# An antibody Fv against a 2Fe-2S domain protein

An arginine stands out in the site we examine, following a loop stretch of alternating charges and preceding a short helix. It belongs to our target, a 2Fe-2S iron-sulfur cluster binding domain-containing protein from Chitinophagaceae. All structures and binding effects here come from computation, not from experiment.

Target: MQQKDISITVLIDEDRYELNTYEREYRNVMALIQDNLCPDEFGECGGQGRCCTCLVEVLNKNIELPAPQGNEAATLAKHHVTGPARRLSCHLLIDRKLNNLEIKLCRE

Starting Fv: VH: EVQLVESGGGLMRPGGSLKLSCAASGFDITEDLMSWVRQTPEKRLEWVAYIDPEGGSTYYADTEKGRFTISRDNAKNTLYLQLSSLKIEDTAMYYCVREDDNNENSYYWGQGTSVTVSS VL: DIKMTQSPSSMYASLGERVTFTCKASQDIYNLLSWFQQRPGKSPKTLIYRANSLSDGVPSRFSGSGSGQDYSLTISSLEYEDMGVYFCLQDLRRKDTFGGGTKLELK

Structure prediction before any mutation:
């Protein structure tokens, strides 16, 4: 049994949730959130990166994330999402660099 | 156009070793999750191994741990699967699979290469 | 691990007939399910992603439905080229798990 040594904090509205996982347990951050928290109207395209319902804001100031790849940048631009801290959680693969990640679900 | 062409399969005895190759074209192999999936003679599909984009972290099915090694050669745009300590149960068609997490969650399958293990 | 159970394991049907295959997951997979078609002698090909979305180039006679743990693939009017084996796959977890497949044969 693999130890759950990655902690990701998720803020939804006023509530704070700490999710514990291990590298490669879930397909991506969106899948982790869905399986643990089941937010309404979240991840509606199934992780295809074509909608913004999996949009999160990264609250950490010094965490390194890969640049948006594939269709992520185009989708963010199409929905007028600006700023380097806003990402599609379906494009955030879970590895050890994401330990202590703090994200807020972007509603609306 | 995207193409995945597997090769290197063959007939082997138990305990043998074999290295499978998957030549990719139409995309950079380091940009997507690449995997090997096998189909048994009973037509069951079984995940074997993944290699992640960029950093190349590798994962293996529990039954294959320690016997198989997934790797890639970025200069040749080629994915590999090293099979060691082969068993009769490893007899299957081996497919190279590209998982495009960024677009439509699409799975692109190669044509397959056959591995037969028998005494 | 998430177990995927497909039924039936095989079936016979006539041209023009409506056919339905089922796939059951051992837990809720939140519509993170794909359907694949494997025609005789060919590699698998994606038909449906996210339970009910058709992949490009897939005929409209194919449709997917379901939620939670229970999912279905329907062919509204069977054509000769639809013969083969159909697989479901959950992709909620990185350790992808496939159903055992449903073989479709003509009467």
């Amino acid at each position: 049994m693999q130890q759950k040594d990655i902690s990701i904090t998720v803020l939804i509205d006023e509530d704070r949730y700490e999710l514990n996982t291990y590298e490669r347990e879930y397909r991506n951050v969106m899948a982790l959130i869905q399986d643990n928290l089941c937010p309404d109207e979240f991840g509606e395209c199934g992780g295809q990166g074509r909608c913004c319902t999996c949009l999160v804001e990264v609250l950490n100031k010094n965490i390194e994330l890969p640049a948006p790849q594939g269709n992520e940048a185009a989708t963010l631009a199409k929905h007028h999402v600006t700023g380097p801290a806003r990402r599609l959680s379906c494009h955030l693969l879970i590895d050890r660099k994401l330990n202590n990640l703090e994200i807020k679900l972007c509603r609306e | 156009e995207v193409q995945l062409v597997e090769s290197g399969g063959g007939l082997m005895r138990p305990g043998g070793s074999l290295k499978l190759s998957c030549a990719a074209s139409g995309f950079d192999i380091t940009e997507d999750l690449m995997s090997w999936v096998r189909q048994t003679p009973e037509k069951r599909l079984e995940w074997v191994a993944y290699i992640d984009p960029e950093g190349g972290s590798t994962y293996y099915a529990d039954t294959e741990k320690g016997r198989f090694t997934i790797s890639r050669d970025n200069a040749k745009n080629t994915l590999y699967l090293q099979l060691s300590s082969l068993k009769i149960e490893d007899t299957a068609m081996y497919y190279c699979v590209r998982e495009d997490d960024n677009n439509e969650n699409s799975y692109y399958w190669g044509q397959g290469t056959s591995v037969t293990v028998s005494s | 691990d998430i177990k995927m159970t497909q039924s039936p394991s095989s079936m016979y049907a006539s041209l023009g007939e409506r056919v339905t295959f089922t796939c059951k997951a051992s837990q809720d997979i939140y519509n993170l399910l794909s359907w694949f078609q494997q025609r005789p002698g060919k590699s698998p090909k994606t038909l449906i992603y996210r339970a009910n979305s058709l992949s490009d180039g897939v005929p409209s006679r194919f449709s997917g439905s379901g939620s939670g743990q229970d999912y279905s693939l329907t062919i509204s009017s069977l054509e000769y080229e639809d013969m083969g084996v159909y697989f479901c796959l959950q992709d909620l977890r990185r350790k992808d798990t496939f159903g055992g497949g449903t073989k479709l044969e003509l009467k």

Numbering is sequential along each chain. Binder residues are marked VH or VL, and unmarked residues are the target's. Each design is compared with the baseline, the best design so far.

## 1. VH Asn103

In CDR-H3, VH Asn103 rests against Asn71 and hydrogen-bonds to it. What happens with aspartate in its place?

Result: The change is predicted to weaken binding greatly, and no reliable pose emerges. Aspartate adds a charge and cannot donate a side-chain hydrogen bond, and either may matter.

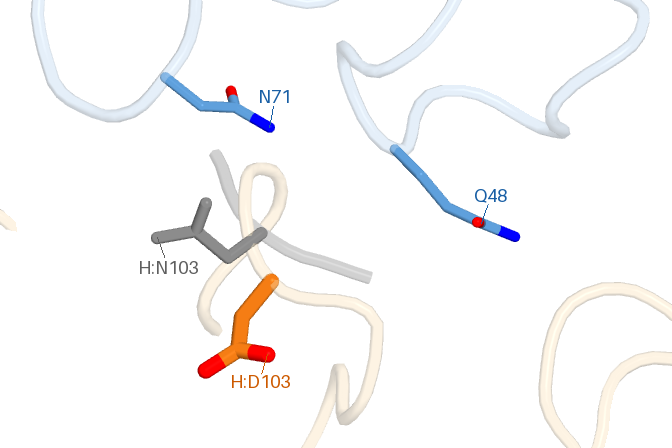
Aspartate in place of VH Asn103 near Gln48 and Asn71, with the old side chain gray, the new one orange and target residues blue. Throughout, dashed lines are the polar contacts of just the one model drawn; only those that persist from model to model count as bonds in the text.

## 2. VH Asn102

VH Asn102 touches Gly70 and His91, and hydrogen-bonds to His91 and, through backbone, to Asn71. How does aspartate fare here?

Result: Predicted binding weakens, and the pose is uncertain. Negative charge may suit this part of the loop poorly.

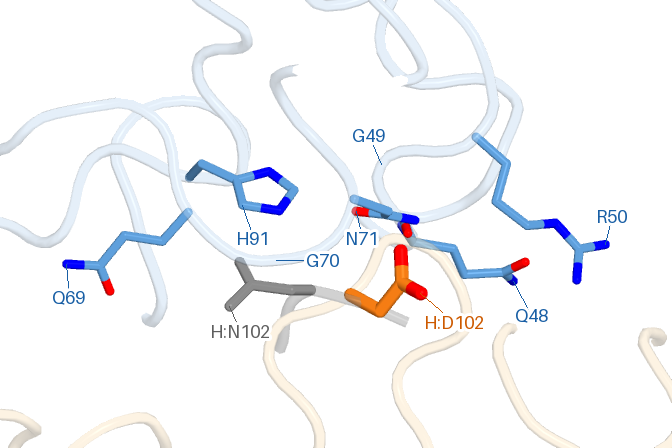
Aspartate in place of VH Asn102, near Gly70, Asn71 and His91.

## 3. VL Arg94

In CDR-L3, VL Arg94 lies against Arg24, bringing like charges together. What does leucine in its place do?

Result: A large weakening is predicted, with no dependable pose. The contacts do not explain this, but arginine evidently may offer more than its repulsion costs.

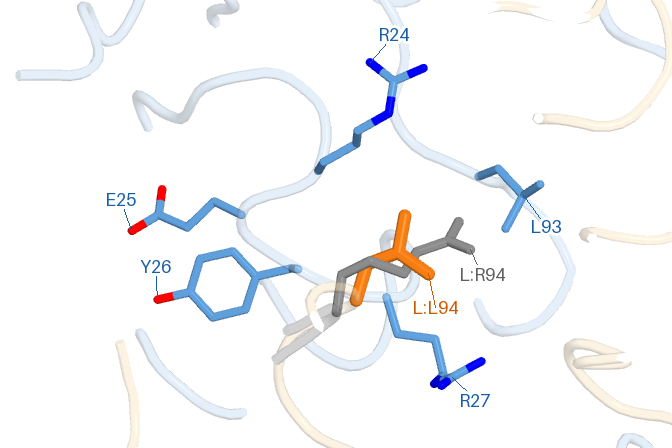
Leucine in place of VL Arg94, near Arg24 and Glu25.

## 4. VH Asn102

What about lysine in place of VH Asn102, the residue beside Gly70, Asn71 and His91?

Result: This is predicted to strengthen binding and becomes the baseline. Lysine trades the old contacts for one with Gln69. VL Arg50 now reaches Gly47 and VL Arg94 reaches Glu25, while VL Leu32 leaves Gly46. Length or positive charge may help the loop settle.

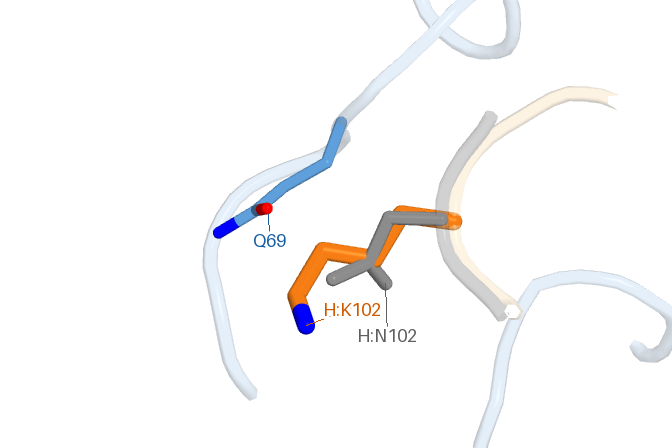
Lysine in place of VH Asn102, beside Gln69.

## 5. VH Lys102

VH Lys102 leans on Gln69. What follows from glycine in its place?

Result: Binding is predicted to weaken sharply, and the pose is unresolved. Glycine probably sacrifices the contact and loosens the loop.

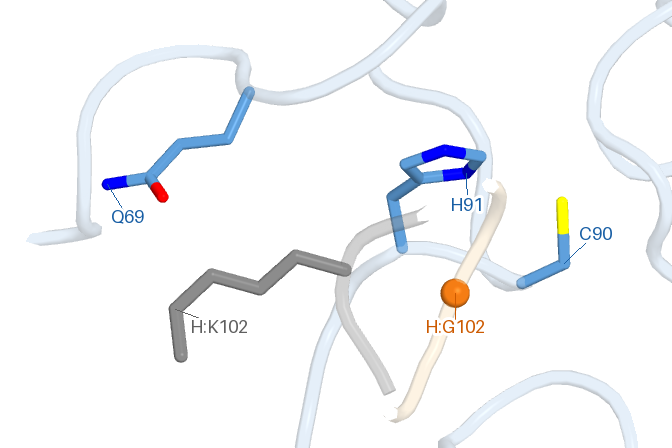
Glycine in place of VH Lys102, near Gln69 and His91.

## 6. VL Leu92

VL Leu92, in CDR-L3, meets the target helix at Ala31 and Asp35, and its backbone hydrogen-bonds to that of Arg27. How does phenylalanine do here?

Result: Predicted binding is much weaker, without a credible pose. A rigid ring may fit poorly against the helix.

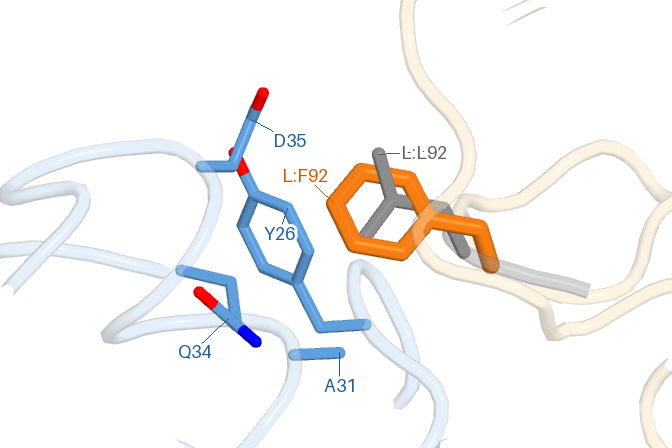
Phenylalanine in place of VL Leu92, near Ala31 and Asp35.

## 7. VL Leu92

And tryptophan in place of VL Leu92, facing the same Ala31 and Asp35?

Result: It too is predicted to weaken binding greatly, leaving no trustworthy pose. Both aromatic results suggest limited room.

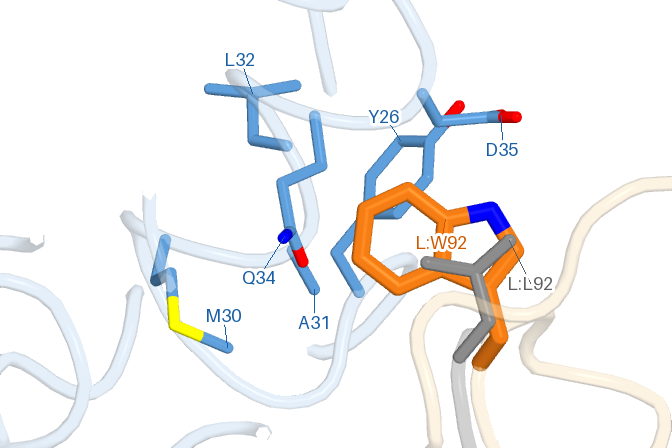
Tryptophan in place of VL Leu92, near Tyr26, Ala31 and Asp35.

## 8. VL Asp91

VL Asp91 lies against Arg27, with a salt bridge and a backbone hydrogen bond. What does glutamine in its place bring?

Result: The prediction is far weaker binding and no settled pose. Glutamine cannot form the salt bridge, and in these surroundings nothing seems to compensate.

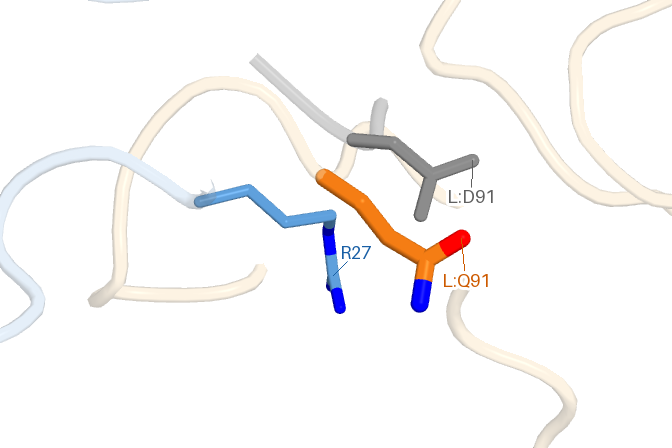
Glutamine in place of VL Asp91, beside Arg27.

## 9. VH Tyr107

VH Tyr107, in CDR-H3, hydrogen-bonds to Arg27. What if aspartate takes its place?

Result: Predicted binding weakens severely, with the pose in doubt. Despite its complementary charge, aspartate may be too short, or the ring may support the loop.

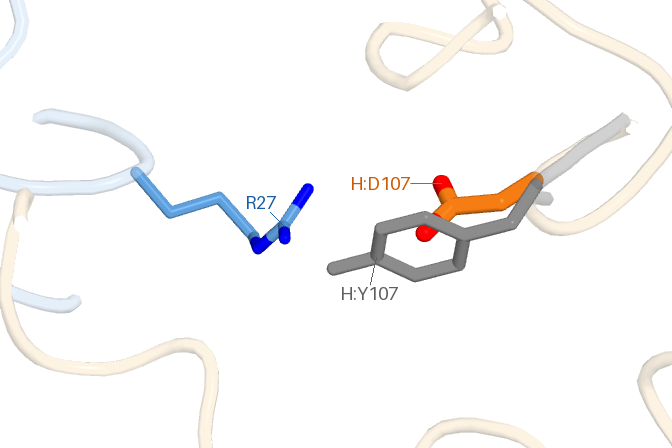
Aspartate in place of VH Tyr107, near Arg27.

## 10. VL Arg50

In CDR-L2, VL Arg50 runs along Gly46, Gly47 and Gln48, hydrogen-bonding to the Gly46 backbone. How does leucine compare?

Result: Leucine is predicted to weaken binding greatly and gives no reliable pose. The exposed backbone of this glycine loop probably favors a long hydrogen-bond donor.

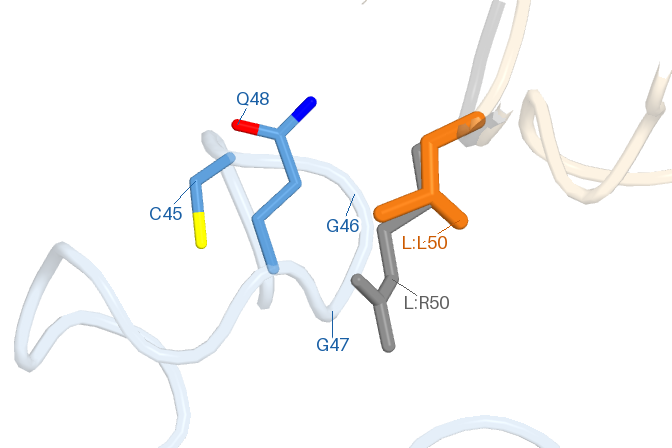
Leucine in place of VL Arg50, near Gly46, Gly47 and Gln48.

## 11. VH Asp28, VL Leu32 and VL Asp91

VH Asp28 in CDR-H1 has no lasting target contact, VL Leu32 in CDR-L1 touches Met30, and VL Asp91 pairs with Arg27. What happens with threonine, tyrosine and glutamine in their respective places?

Result: Together they are predicted to strengthen binding, and all enter the baseline. The pose shifts. VL Tyr32 meets Arg27 and Ala31, VL Gln91 stays against Arg27, and VH Thr28 makes no regular contact.

VH Tyr50 and VL Arg94 gain hydrogen bonds to the backbone of Glu23 and Arg24, respectively. VH Tyr59 gives up its bond to Glu23 and touches Tyr22, while VH Lys102 leaves Gln69 and VH Tyr107 loses its bond to Arg27. No change earns the credit alone, but design 8 suggests that glutamine depends on its companions.

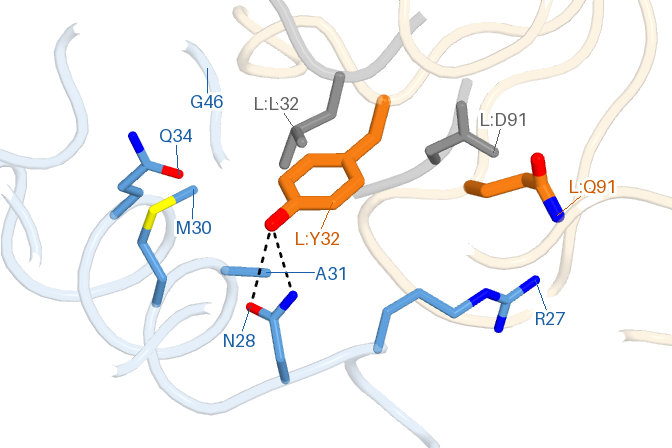
Tyrosine in place of VL Leu32 and glutamine in place of VL Asp91, near Arg27, Met30 and Ala31.

## 12. VH Tyr50

VH Tyr50, in CDR-H2, lies against Arg24 and hydrogen-bonds to the Glu23 backbone. What does aspartate do here?

Result: Predicted binding weakens. Aspartate makes no persistent contact, probably for lack of reach, and VH Leu33 also leaves Arg24. New contacts, including VH Pro53 with Arg24 and VH Tyr59 with the Glu23 backbone, apparently fall short.

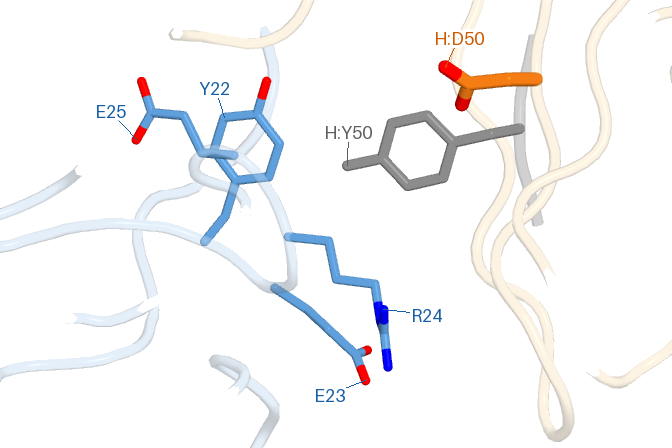
Aspartate in place of VH Tyr50, near Glu23 and Arg24.

## 13. VL Arg50, VL Leu92 and VL Arg94

VL Arg50 bonds to the Gly46 backbone, and VL Leu92 touches Ala31 and Asp35. VL Arg94 bonds to the backbone of Arg24 and Glu25, close to the like-charged Arg27. How do asparagine in place of both arginines and alanine in place of the leucine fare?

Result: The set is predicted to weaken binding greatly, and the pose is indeterminate. Shorter side chains may lose contact, though we cannot apportion the blame.

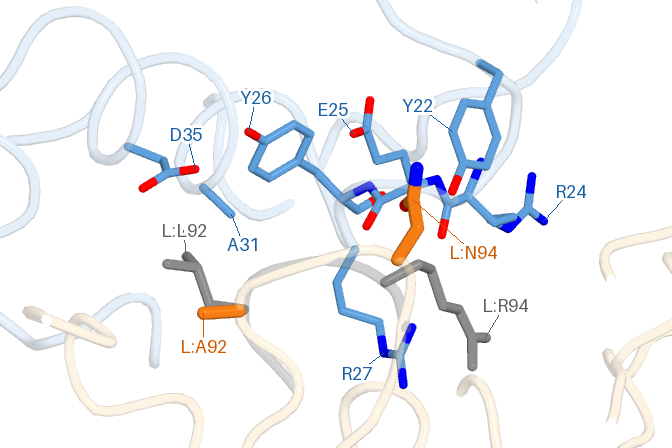
Asparagine in place of VL Arg94 and alanine in place of VL Leu92, near Arg24, Glu25, Ala31 and Asp35.

## 14. VL Tyr32

VL Tyr32 rests on Arg27 and Ala31. What about threonine in its place?

Result: Much weaker binding is predicted, with no convincing pose. Threonine keeps a hydroxyl, so the ring's size and reach probably matter here.

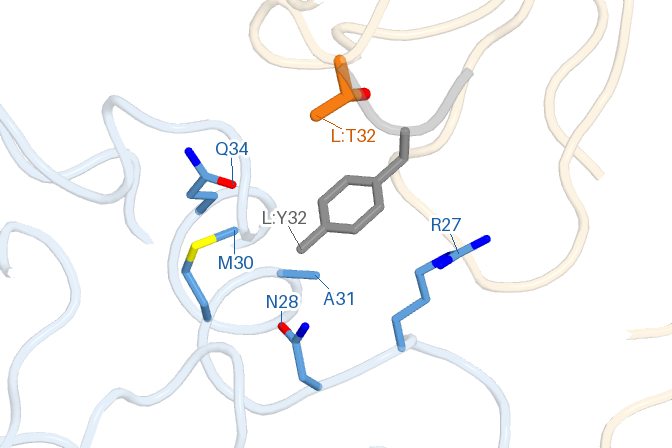
Threonine in place of VL Tyr32, near Arg27 and Ala31.

## 15. VH Asp52

In CDR-H2, VH Asp52 initially formed a salt bridge with Arg24 but now sits near Glu23. What does threonine in its place do?

Result: It is predicted to strengthen binding and joins the baseline. Threonine nestles against Glu23, probably relieving repulsion between the acids.

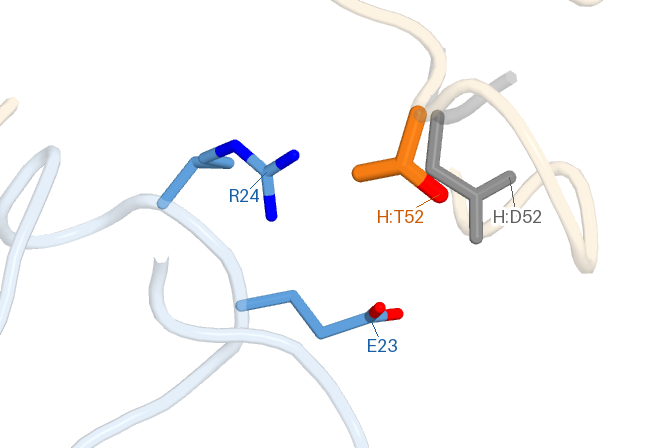
Threonine in place of VH Asp52, near Glu23 and Arg24.

## 16. VH Thr52, VH Glu99 and VL Arg94

VH Thr52 touches Glu23, VH Glu99 in CDR-H3 forms a salt bridge with Arg27, and VL Arg94 follows the Arg24–Glu25 backbone. What happens with aspartate at both VH positions and glutamate in place of VL Arg94?

Result: Predicted binding weakens drastically, and no firm pose remains. Acids near Glu23 and Glu25 may be repelled, and VH Asp99 may not reach Arg27, but these effects cannot be separated.

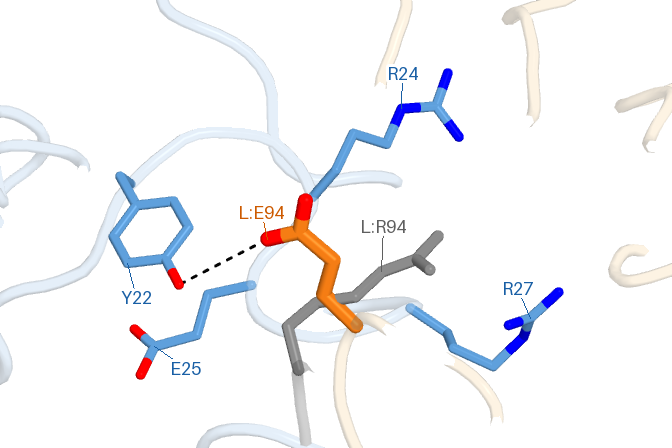
Glutamate in place of VL Arg94, near Arg24, Glu25 and Arg27.

## 17. VL Asp96

VL Asp96, in CDR-L3, forms a salt bridge with Arg27. How does isoleucine fare here?

Result: The change is predicted to weaken binding greatly. Isoleucine makes no stable contact, VH Asn105 leaves Arg27, and VL Arg94 loses its bond to Arg24. New packing elsewhere, such as VL Leu92 on Tyr26, seemingly cannot replace the charge pair.

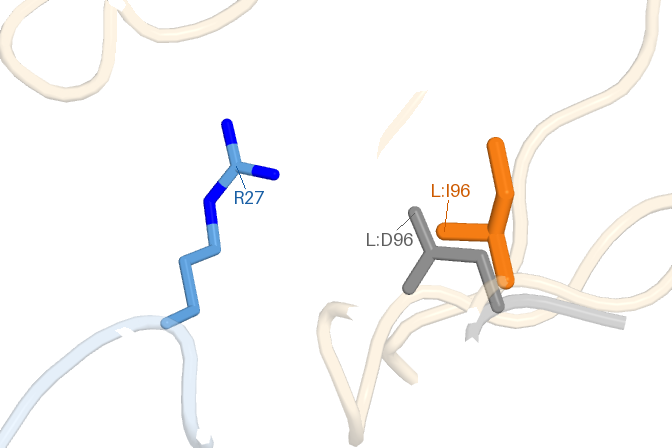
Isoleucine in place of VL Asp96, near Arg27.

## What this target wants

Design 15 is the best overall, with a confidently modelled interface and far stronger predicted binding than the start. It carries VH Thr28, VH Thr52, VH Lys102, VL Tyr32 and VL Gln91.

Final Fv: VH: EVQLVESGGGLMRPGGSLKLSCAASGFTITEDLMSWVRQTPEKRLEWVAYITPEGGSTYYADTEKGRFTISRDNAKNTLYLQLSSLKIEDTAMYYCVREDDKNENSYYWGQGTSVTVSS VL: DIKMTQSPSSMYASLGERVTFTCKASQDIYNYLSWFQQRPGKSPKTLIYRANSLSDGVPSRFSGSGSGQDYSLTISSLEYEDMGVYFCLQQLRRKDTFGGGTKLELK

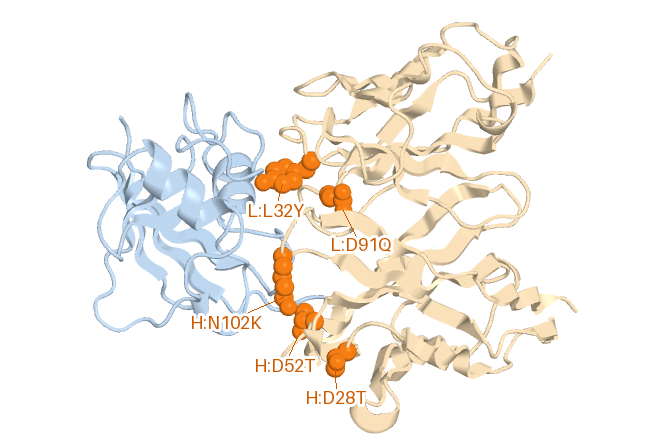
The final complex, with the target pale blue, the binder pale orange and side chains that differ from the start as orange spheres.

The predictions favor surrounding Arg27 with acids at VL 96 and VH 99, alongside glutamine at VL 91 when accompanied by the other changes of design 11. Against the helix, they favor tyrosine at VL 32 and leucine at VL 92. Long polar side chains suit the exposed loop backbone: VH Tyr50 and VL Arg94 along Glu23 to Glu25, and VL Arg50 at Gly46. Neutral threonine suits VH 52, and lysine is preferred at VH 102, although its Gln69 contact does not persist.

They disfavor aromatic bulk at VL 92, a small residue at VL 32, glycine at VH 102, and aliphatic replacements at VL 50, 94 or 96. Aspartate fares poorly at VH 50, 102, 103 and 107, and at VH 52 once that position faces Glu23. Even at this arginine-bearing site, an acid appears useful only where it can reach a positive partner.